# Designing a minibinder against CcgAII protein

The target was the CcgAII protein from Enterobacterales.

Target sequence: MLEHKFKTVRELKDALNECPDDAEIDISELPNNISRHGLTTVFDGKKVLICEYHDYEIINKYRNIFSELSKTEQSRCGCVYEMYQRNLSTAIDGYLSELTQEDKRKVIQLARAEFDYISPEEITEAIRQNQEDGYCSHGLDPNCCPLGCGDI

Starting binder sequence: SIGVIKRLERKIGFLERGMDYVQGLYDAEMISPSRADERLKSYLRDYRRLERKLEEARREHAREMIELAQ

The two are predicted to dock like this:
Amino acid sequence: MLEHKFKTVRELKDALNECPDDAEIDISELPNNISRHGLTTVFDGKKVLICEYHDYEIINKYRNIFSELSKTEQSRCGCVYEMYQRNLSTAIDGYLSELTQEDKRKVIQLARAEFDYISPEEITEAIRQNQEDGYCSHGLDPNCCPLGCGDI
Amino acid sequence: SIGVIKRLERKIGFLERGMDYVQGLYDAEMISPSRADERLKSYLRDYRRLERKLEEARREHAREMIELAQ
Repeated sequence: MLEHKFKTVRELKDALNECPDDAEIDISELPNNISRHGLTTVFDGKKVLICEYHDYEIINKYRNIFSELSKTEQSRCGCVYEMYQRNLSTAIDGYLSELTQEDKRKVIQLARAEFDYISPEEITEAIRQNQEDGYCSHGLDPNCCPLGCGDI
Repeated sequence: SIGVIKRLERKIGFLERGMDYVQGLYDAEMISPSRADERLKSYLRDYRRLERKLEEARREHAREMIELAQ
């Protein structure tokens, strides 16, 4: 990805000169008041996104963090998807608590779109629903659960 | 959406690992043939169900992309 901060028309022209003339343009949600951190272009090889630089920084930071958490949990949880999803979502919750409400909203959107995030309330409901349907808390037939839920 | 597709692909990957685990128990003589067959049949049923959902999600995403290109 190519990324260029800009505040002036000249800086924007310079950023766009590195992009194909037929690249599509998209604009992220912008506040009514202009950002305290300026704007940036981000080119992914197909599309130029114009957004607040702070938003780009935040999303990149947490995408990298959550990617490492995801790799760890895929390794740890073996063959049980629900353990992966719950463990990853719980770890993500720890990072959400340190964010402002505005940044939290954007990072939740990232987590749901790319990292299978579910809230604590959704986890509780999933466990309840599995029990009603005769499944173990991991969403499997208890006799087939690798964690031995049917051996109790 | 791409998020739904990614989640379904990940779920299928975990099911594949589950089937490999049962095969490993069978190969090591740590599970009876009938118990292994029962477990594998359950995994295969879920696998087919998720494959159908994934194909539906891919078709819906492809349709969305065609509409955005108009």

All structures and binding outcomes described here were computed rather than measured.

## 1. Binder positions 10, 18, 35 and 43

The first candidate carried p.Arg10Lys + p.Gly18Asn + p.Arg35Ala + p.Tyr43Phe. Predicted affinity for the target worsened sharply.

In the starting binder, Arg10 on helix 1 lay against target Tyr81 and Tyr84 and formed a salt bridge with target Asp116. Binder Tyr43 on helix 2 hydrogen-bonded to the backbone of target Cys144. Lysine lacks arginine's flat guanidinium group and phenylalanine lacks the hydroxyl, so either change may have mattered, but the candidate could not be placed reliably on the target. The starting design remained the current lead.

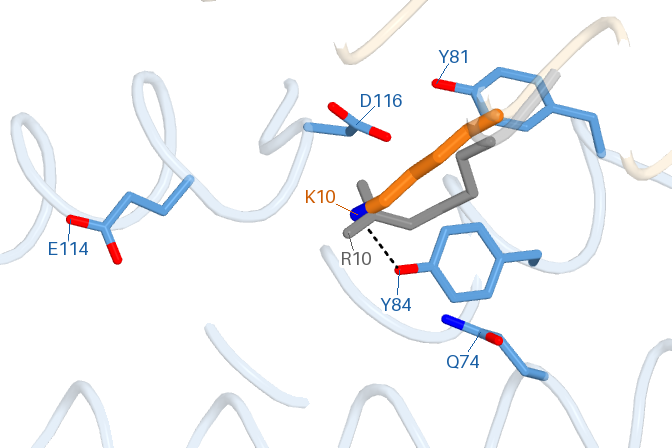
Binder p.Arg10Lys, with the old side chain gray, the new one orange, and target residues including Tyr81, Tyr84 and Asp116 blue. Dashes in these pictures mark polar contacts in a single prediction; the text follows the consensus of the predictions, so the two can differ.

## 2. Binder positions 3, 18, 39 and 43

Following p.Gly3Gln + p.Gly18Met + p.Arg39His + p.Tyr43Met, the complex showed improved predicted binding.

Binder Gly18 had only grazed target Cys79, whereas methionine reached a hydrophobic patch formed by target Cys79, Val80, Leu140 and Pro146. Binder Gln3 met target Arg63 and Glu114, binder His39 hydrogen-bonded to target Asp141, and binder Met43 gave up the bond to target Cys144. Covering the patch plausibly helped, although the binder also shifted and no mutation was tested alone. All four were carried forward in the current lead.

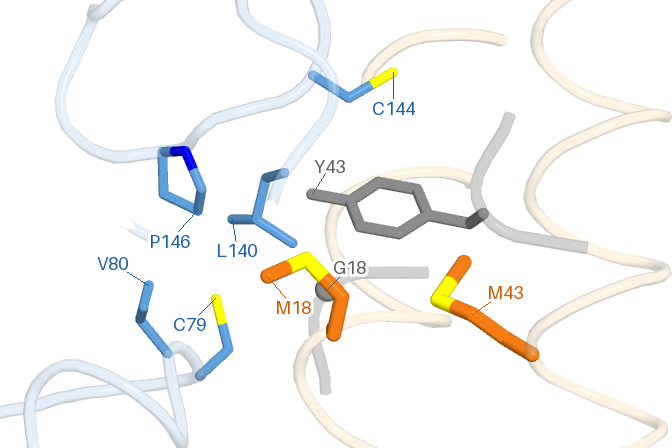
Binder p.Gly18Met + p.Tyr43Met with target Cys79, Val80, Leu140, Cys144 and Pro146.

## 3. Binder position 21

When p.Tyr21Leu was introduced, the prediction was much looser binding.

Binder Tyr21 had rested on target Cys79, Cys145 and Pro146, and with leucine no dependable binding arrangement emerged. Aromatic rings stack well against proline, and a shorter aliphatic side chain probably could not cover the same surface. The mutation was dropped.

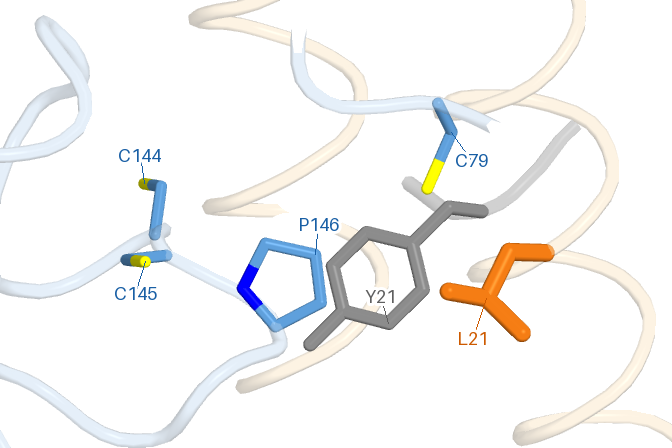
Binder p.Tyr21Leu with target Cys79, Cys145 and Pro146.

## 4. Binder positions 3 and 35

This candidate carried p.Gln3Lys + p.Arg35Tyr. Predicted affinity fell steeply, and the current lead stayed.

Binder Gln3 had touched target Arg63 and Glu114, while Arg35 in the binder's loop had paired with target Asp141. Lysine may have been repelled by that target arginine, and tyrosine could not keep the salt bridge. The modelled complex was too uncertain to distinguish these explanations.

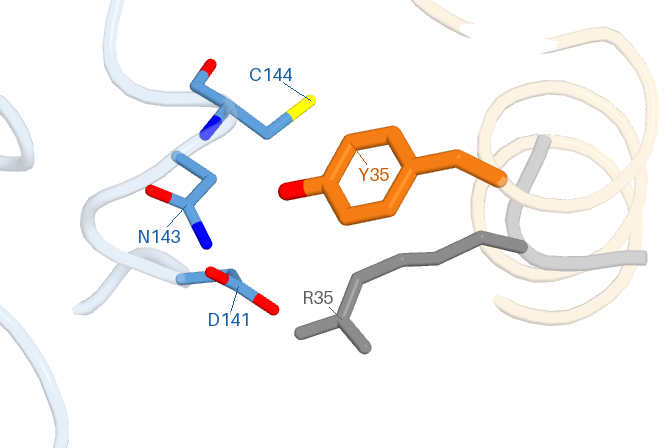
Binder p.Arg35Tyr with target Asp141, Asn143 and Cys144.

## 5. Binder position 18

Following p.Met18Gly, the complex showed severely impaired predicted binding.

This reversion removed the side chain covering target Cys79, Val80, Leu140 and Pro146, and the binder no longer had a well-defined placement. It showed that the current lead depended on its Met18, presumably for hydrophobic contact and perhaps because glycine destabilizes helices. Methionine was retained.

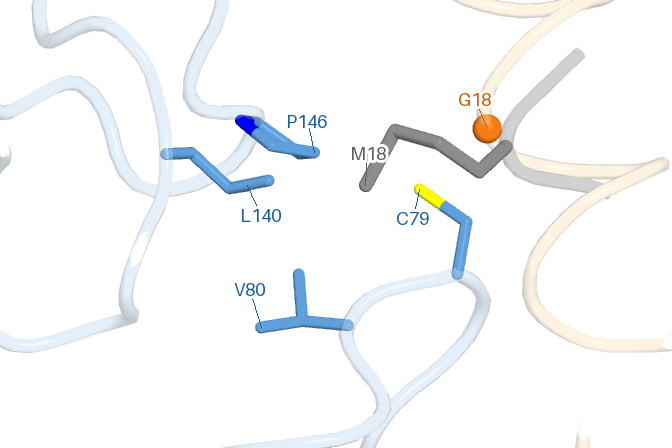
Binder p.Met18Gly with target Cys79, Val80, Leu140 and Pro146.

## 6. Binder positions 17 and 21

Introducing p.Arg17Leu + p.Tyr21Phe gave looser predicted binding.

Binder Leu17 still touched target Cys79 but could not reproduce arginine's hydrogen bond to the backbone of target Gly78. Binder Phe21 merely brushed target Cys79, Pro146 and Leu147, where tyrosine had made firmer contact. The binder shifted, and its Arg7 lost a salt bridge with target Asp116. Either missing polar group could have contributed, and neither mutation was kept.

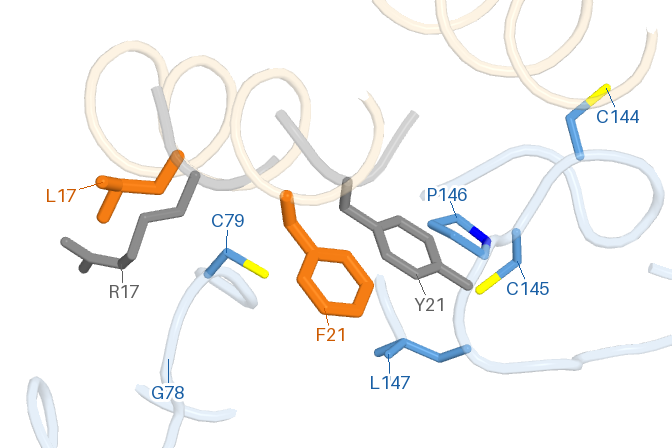
Binder p.Arg17Leu + p.Tyr21Phe with target Gly78, Cys79, Pro146 and Leu147.

## 7. Binder positions 10, 35, 39 and 67

The mutations were p.Arg10Asn + p.Arg35Asn + p.His39Arg + p.Glu67Phe. Computed affinity worsened greatly, leaving the current lead in place.

Binder Arg10 had hydrogen-bonded to target Tyr84 and the backbone of target Glu114, a span probably too long for asparagine. Binder Arg35 and His39 had both engaged target Asp141, and binder Glu67 had touched target Gly45. With so many sites altered and no trustworthy complex, the cause could not be isolated.

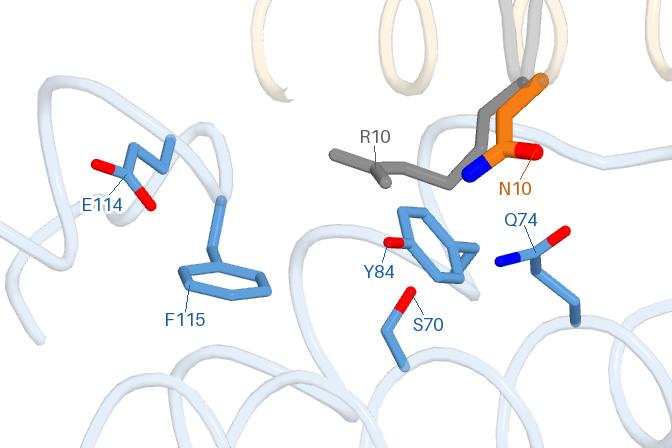
Binder p.Arg10Asn, overlaid on the earlier pose, with target Gln74, Tyr84 and Glu114.

## 8. Binder positions 3 and 17

Following p.Gln3Ile + p.Arg17Lys, predicted binding was essentially unchanged.

Binder Ile3 contacted target Ala113 instead of Arg63 and Glu114. Binder Lys17 stayed against target Cys79 without the bond to target Gly78. As the binder shifted, its Arg10 settled against target Tyr81, Tyr84 and Asp116, possibly offsetting the losses. The backbone bond thus seemed dispensable in this setting, but the candidate did not replace the current lead.

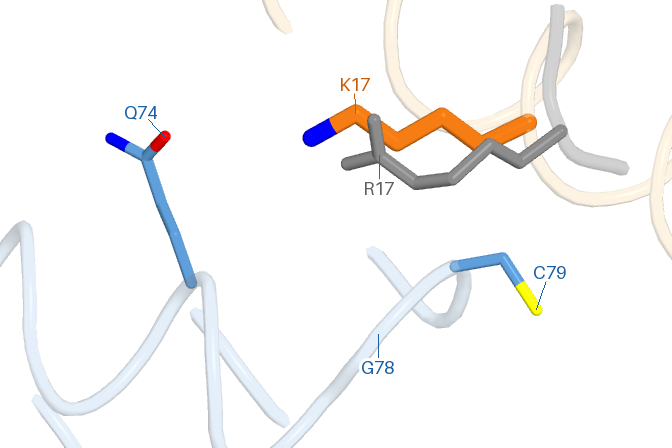
Binder p.Arg17Lys with target Gln74, Gly78 and Cys79.

## 9. Binder positions 3, 17, 18 and 39

When p.Gln3Ala + p.Arg17Lys + p.Met18Gly + p.His39Lys was introduced, predicted binding held about steady.

Binder Gly18 again gave up most contact with the hydrophobic patch. In a shifted arrangement, however, binder Lys39 hydrogen-bonded to the backbones of target Asn143 and Cys145, and both it and binder Arg35 formed salt bridges with target Asp151. Binder Arg10 also paired with target Asp116. These polar contacts may have compensated for a loss that had been costly alone. The current lead was unchanged.

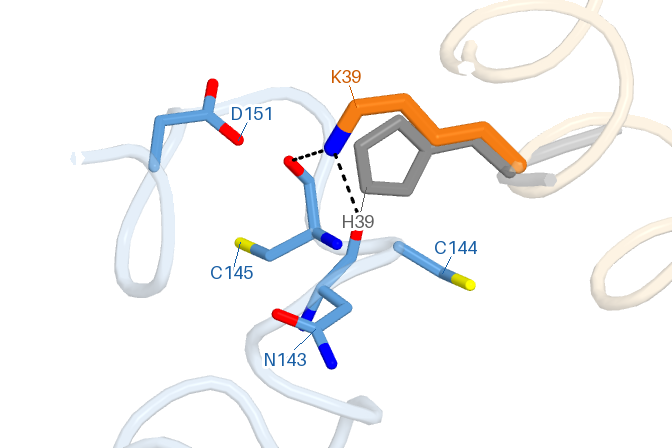
Binder p.His39Lys, with the old binder overlaid on the new pose, beside target Asn143, Cys145 and Asp151.

## 10. Binder positions 21 and 68

This candidate carried p.Tyr21Lys + p.Leu68Val. Predicted affinity dropped sharply.

Binder Lys21 kept contact with target Pro146 but not Cys79 or Cys145. Near the end of helix 2, binder Leu68 had nestled against target Leu2, Phe43 and Gly45, whereas the shorter valine made no lasting contact. Reduced nonpolar contact at either site could explain the result, and both mutations were discarded.

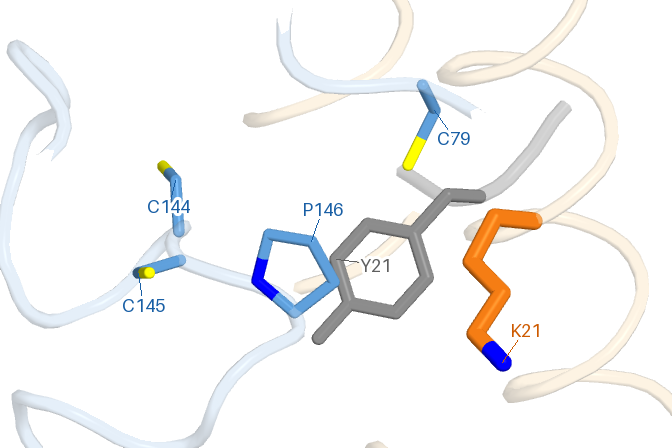
Binder p.Tyr21Lys with target Cys79, Cys145 and Pro146.

## 11. Binder positions 10 and 64

Following p.Arg10Phe + p.Glu64Arg, modelled binding was strongly impaired.

Phenylalanine could not supply the hydrogen bonds from binder Arg10 to target Tyr84 and Glu114. The other mutation reversed the charge of a binder residue lying against target Gly45. Both were plausible causes, but no reliable structure was obtained, and the current lead stood.

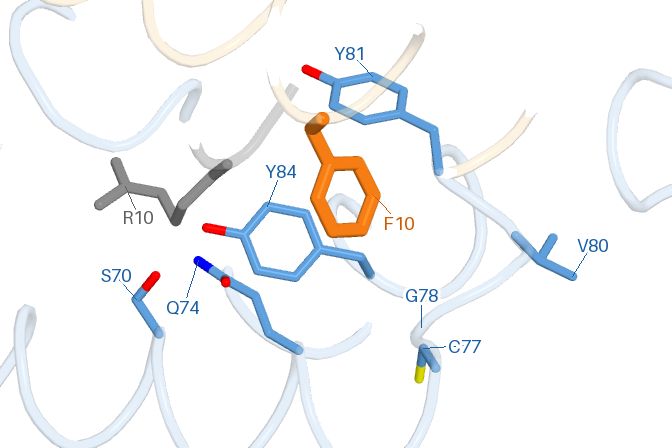
Binder p.Arg10Phe with target Gln74, Tyr81 and Tyr84.

## 12. Binder positions 11, 17, 35 and 64

Introducing p.Lys11Glu + p.Arg17Lys + p.Arg35Leu + p.Glu64Asp gave far looser predicted binding.

Binder Lys11 had leaned on target Tyr81, and binder Arg35 had paired with target Asp141. Their replacements made the binder more negative, which probably suited the acidic target residues Asp116 and Asp141 poorly. Binder Lys17 had been tolerated in other combinations, making it a weaker suspect. The docking was uncertain, and nothing was carried forward.

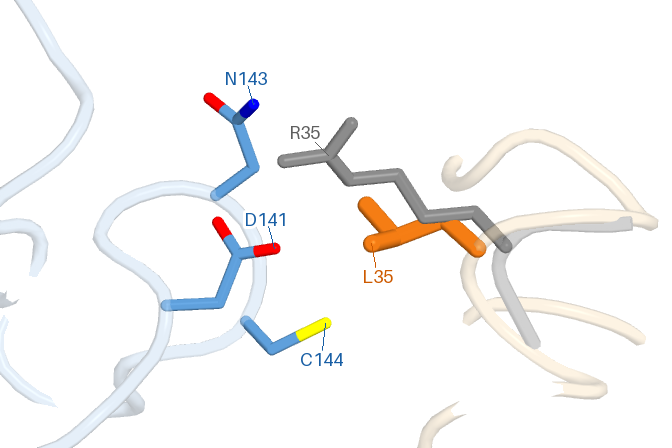
Binder p.Arg35Leu, overlaid on the earlier pose, with target Asp141, Asn143 and Cys144.

## 13. Binder positions 11, 14, 17 and 35

The mutations were p.Lys11Pro + p.Phe14Tyr + p.Arg17Val + p.Arg35Lys. Expected affinity worsened greatly.

Binder Phe14 had sat among target Gln74, Cys77 through Tyr81, and Tyr84, where an added hydroxyl might not fit. Proline tends to break helices and valine favors them only weakly, so binder helix 1 may also have been distorted. No convincing complex was available to separate these effects, and the candidate was set aside.

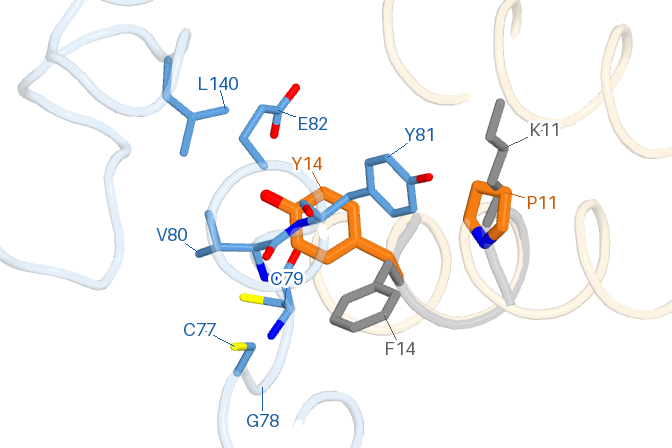
Binder p.Lys11Pro + p.Phe14Tyr, overlaid on the earlier pose, with target Cys79, Val80 and Tyr81.

## 14. Binder positions 17 and 68

Following p.Arg17Tyr + p.Leu68Ile, the complex showed much weaker predicted binding.

A rigid ring replaced the flexible binder arginine beside target Gly78 and Cys79. Isoleucine preserved the hydrophobicity of binder Leu68, but it branches closer to the backbone and might fit target Leu2, Phe43 and Gly45 differently. The binder's position was unresolved, so both explanations remained tentative. The current lead was retained.

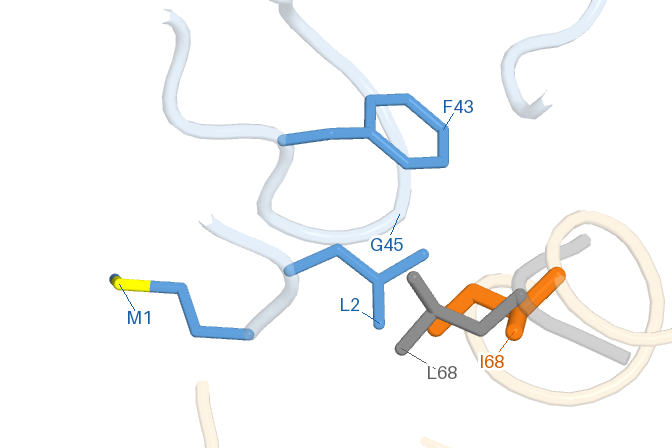
Binder p.Leu68Ile, overlaid on the earlier pose, with target Leu2, Phe43 and Gly45.

## 15. Binder positions 15 and 67

When p.Leu15Ile + p.Glu67Leu was introduced, the prediction was tighter binding.

Binder residue 15 made no persistent target contact in either form, and binder Leu67 touched target Gly45 just as glutamate had. The contacts therefore did not explain the gain, although an uncharged side chain may be easier to bury there. Both mutations entered the current lead.

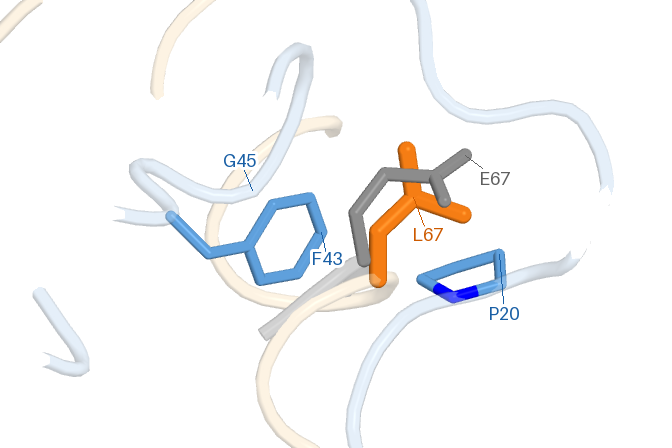
Binder p.Glu67Leu with target Pro20, Phe43 and Gly45.

## 16. Binder position 36

This candidate carried p.Ala36Asp. Predicted affinity improved.

Neither side chain at this binder loop position made sustained contact with the target, so the effect was probably indirect. The binder shifted, gaining hydrogen bonds from its Arg7 and Tyr21 to the backbones of target Ala113 and Cys144, respectively, and from its Ser42 to target Asp141. Losses included the salt bridge from binder Arg35 to that aspartate. The altered loop may have repositioned the helices, and the candidate became the current lead.

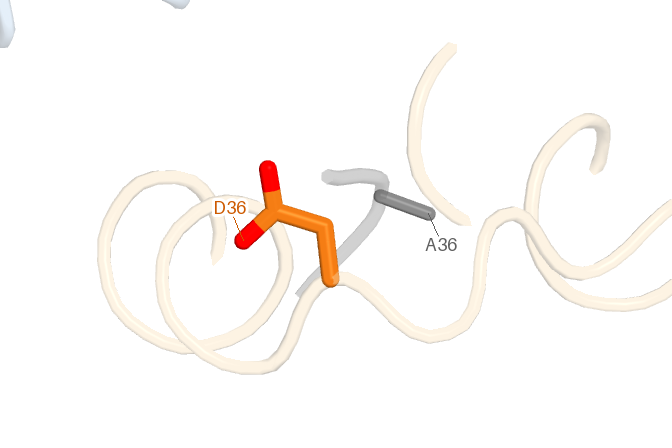
Binder p.Ala36Asp, with the old binder overlaid on the new pose and no target residue near enough to draw.

## 17. Binder positions 10, 25, 43 and 69

Following p.Arg10His + p.Leu25Met + p.Met43Phe + p.Ala69Pro, computed binding was severely impaired.

Histidine was probably too short to link target Tyr84 and Glu114 as binder Arg10 had. Binder Leu25 and, marginally, Met43 had touched target Cys144, while proline could have disturbed the end of binder helix 2. The prediction settled on no clear arrangement, leaving the cause open. None of the mutations was kept.

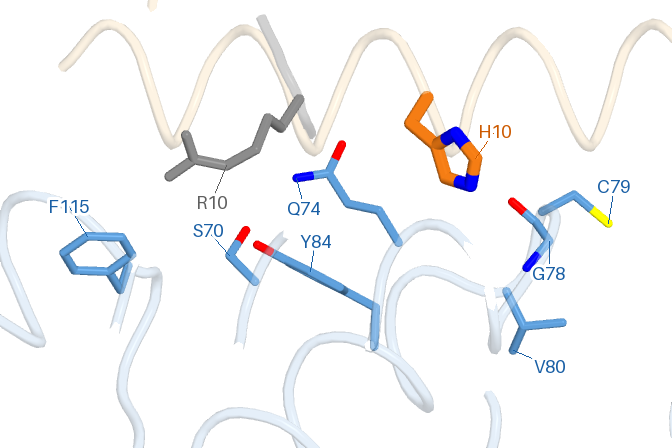
Binder p.Arg10His, overlaid on the earlier pose, with target Gln74, Tyr84 and Phe115.

## 18. Binder positions 14 and 43

Introducing p.Phe14Ile + p.Met43Tyr gave much looser predicted binding.

The broad contact of binder Phe14 around target Cys77 through Tyr81 disappeared with isoleucine. The binder docked differently, with its Tyr43 touching target Leu140 and hydrogen-bonding to the backbone of target Cys79. This suggested that the phenylalanine ring had anchored the earlier orientation, though its loss was not tested alone. The current lead stayed.

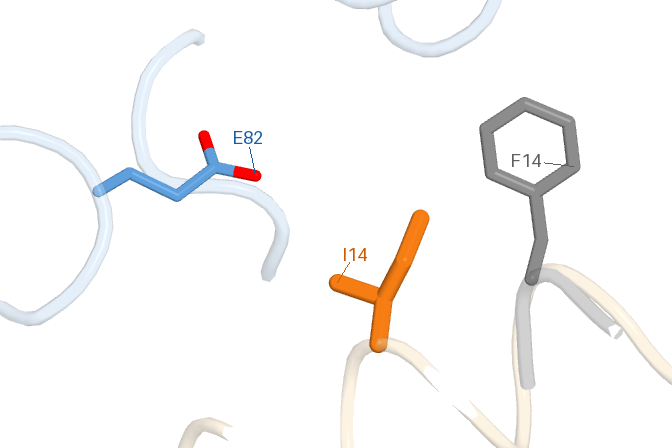
Binder p.Phe14Ile, with the old binder overlaid on the new pose, beside target Glu82.

## 19. Binder position 18

The mutation was p.Met18Gly, now made in the updated current lead. Predicted affinity worsened sharply.

Contact with target Cys79, Val80, Leu140 and Pro146 shrank to a glancing touch on Cys79. The binder shifted, and its Tyr21 and Ser42 lost their hydrogen bonds to target Cys144 and Asp141. New salt bridges elsewhere did not make up the difference. Methionine, which appeared to support the surrounding contacts as well as its own, was retained.

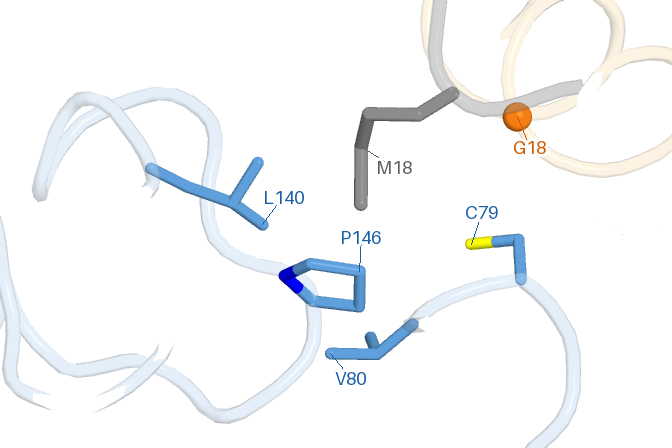
Binder p.Met18Gly beside target Cys79, Val80, Leu140 and Pro146.

## The final design and what the target favored

Candidate 16 was the best overall, with a confidently modelled interface and far better predicted binding than the starting design. It carried p.Gly3Gln + p.Leu15Ile + p.Gly18Met + p.Ala36Asp + p.Arg39His + p.Tyr43Met + p.Glu67Leu.

Final binder sequence: SIQVIKRLERKIGFIERMMDYVQGLYDAEMISPSRDDEHLKSMLRDYRRLERKLEEARREHAREMILLAQ

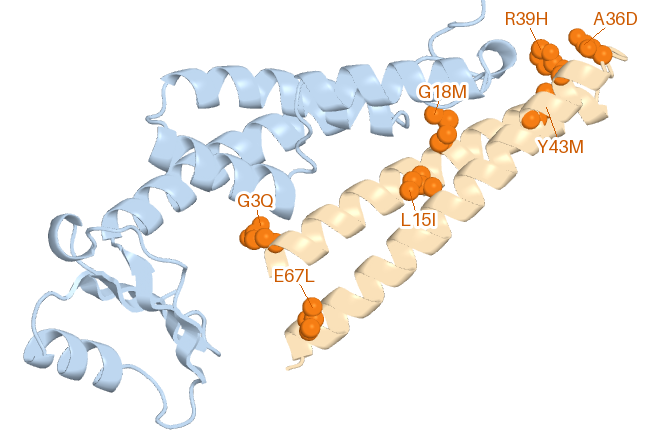
The final complex, with the target pale blue, the binder pale orange, and side chains that differ from the start as orange spheres.

The predictions favored a hydrophobic center on binder helix 1: an aromatic Phe14 against target Cys77 through Tyr81, a long nonpolar Met18 across target Cys79, Val80, Leu140 and Pro146, and Tyr21, combining ring contact on target Pro146 with a hydrogen bond to target Cys144. Single mutations supported the roles of binder positions 18 and 21 most directly.

Around this center, they favored long, positively charged side chains at binder positions 7, 10, 11 and 17, with lysine tolerated at 17 in some combinations. On helix 2, binder Ser42, Arg45 and Asp46 gathered around target Asp141, binder Arg49 reached target Asn130, Tyr135 and Gly139, and binder Lys53 paired with target Glu82, although none of these was varied. Aspartate at binder position 36 helped, apparently indirectly, and binder Ile15 and Leu67 helped as a pair.

The predictions disfavored stripping the side chain from binder position 18 without compensation, or replacing binder Tyr21. Candidates that replaced binder Arg10, Phe14 or Leu68, or put proline in a helix, also fared much worse, though always with other mutations present.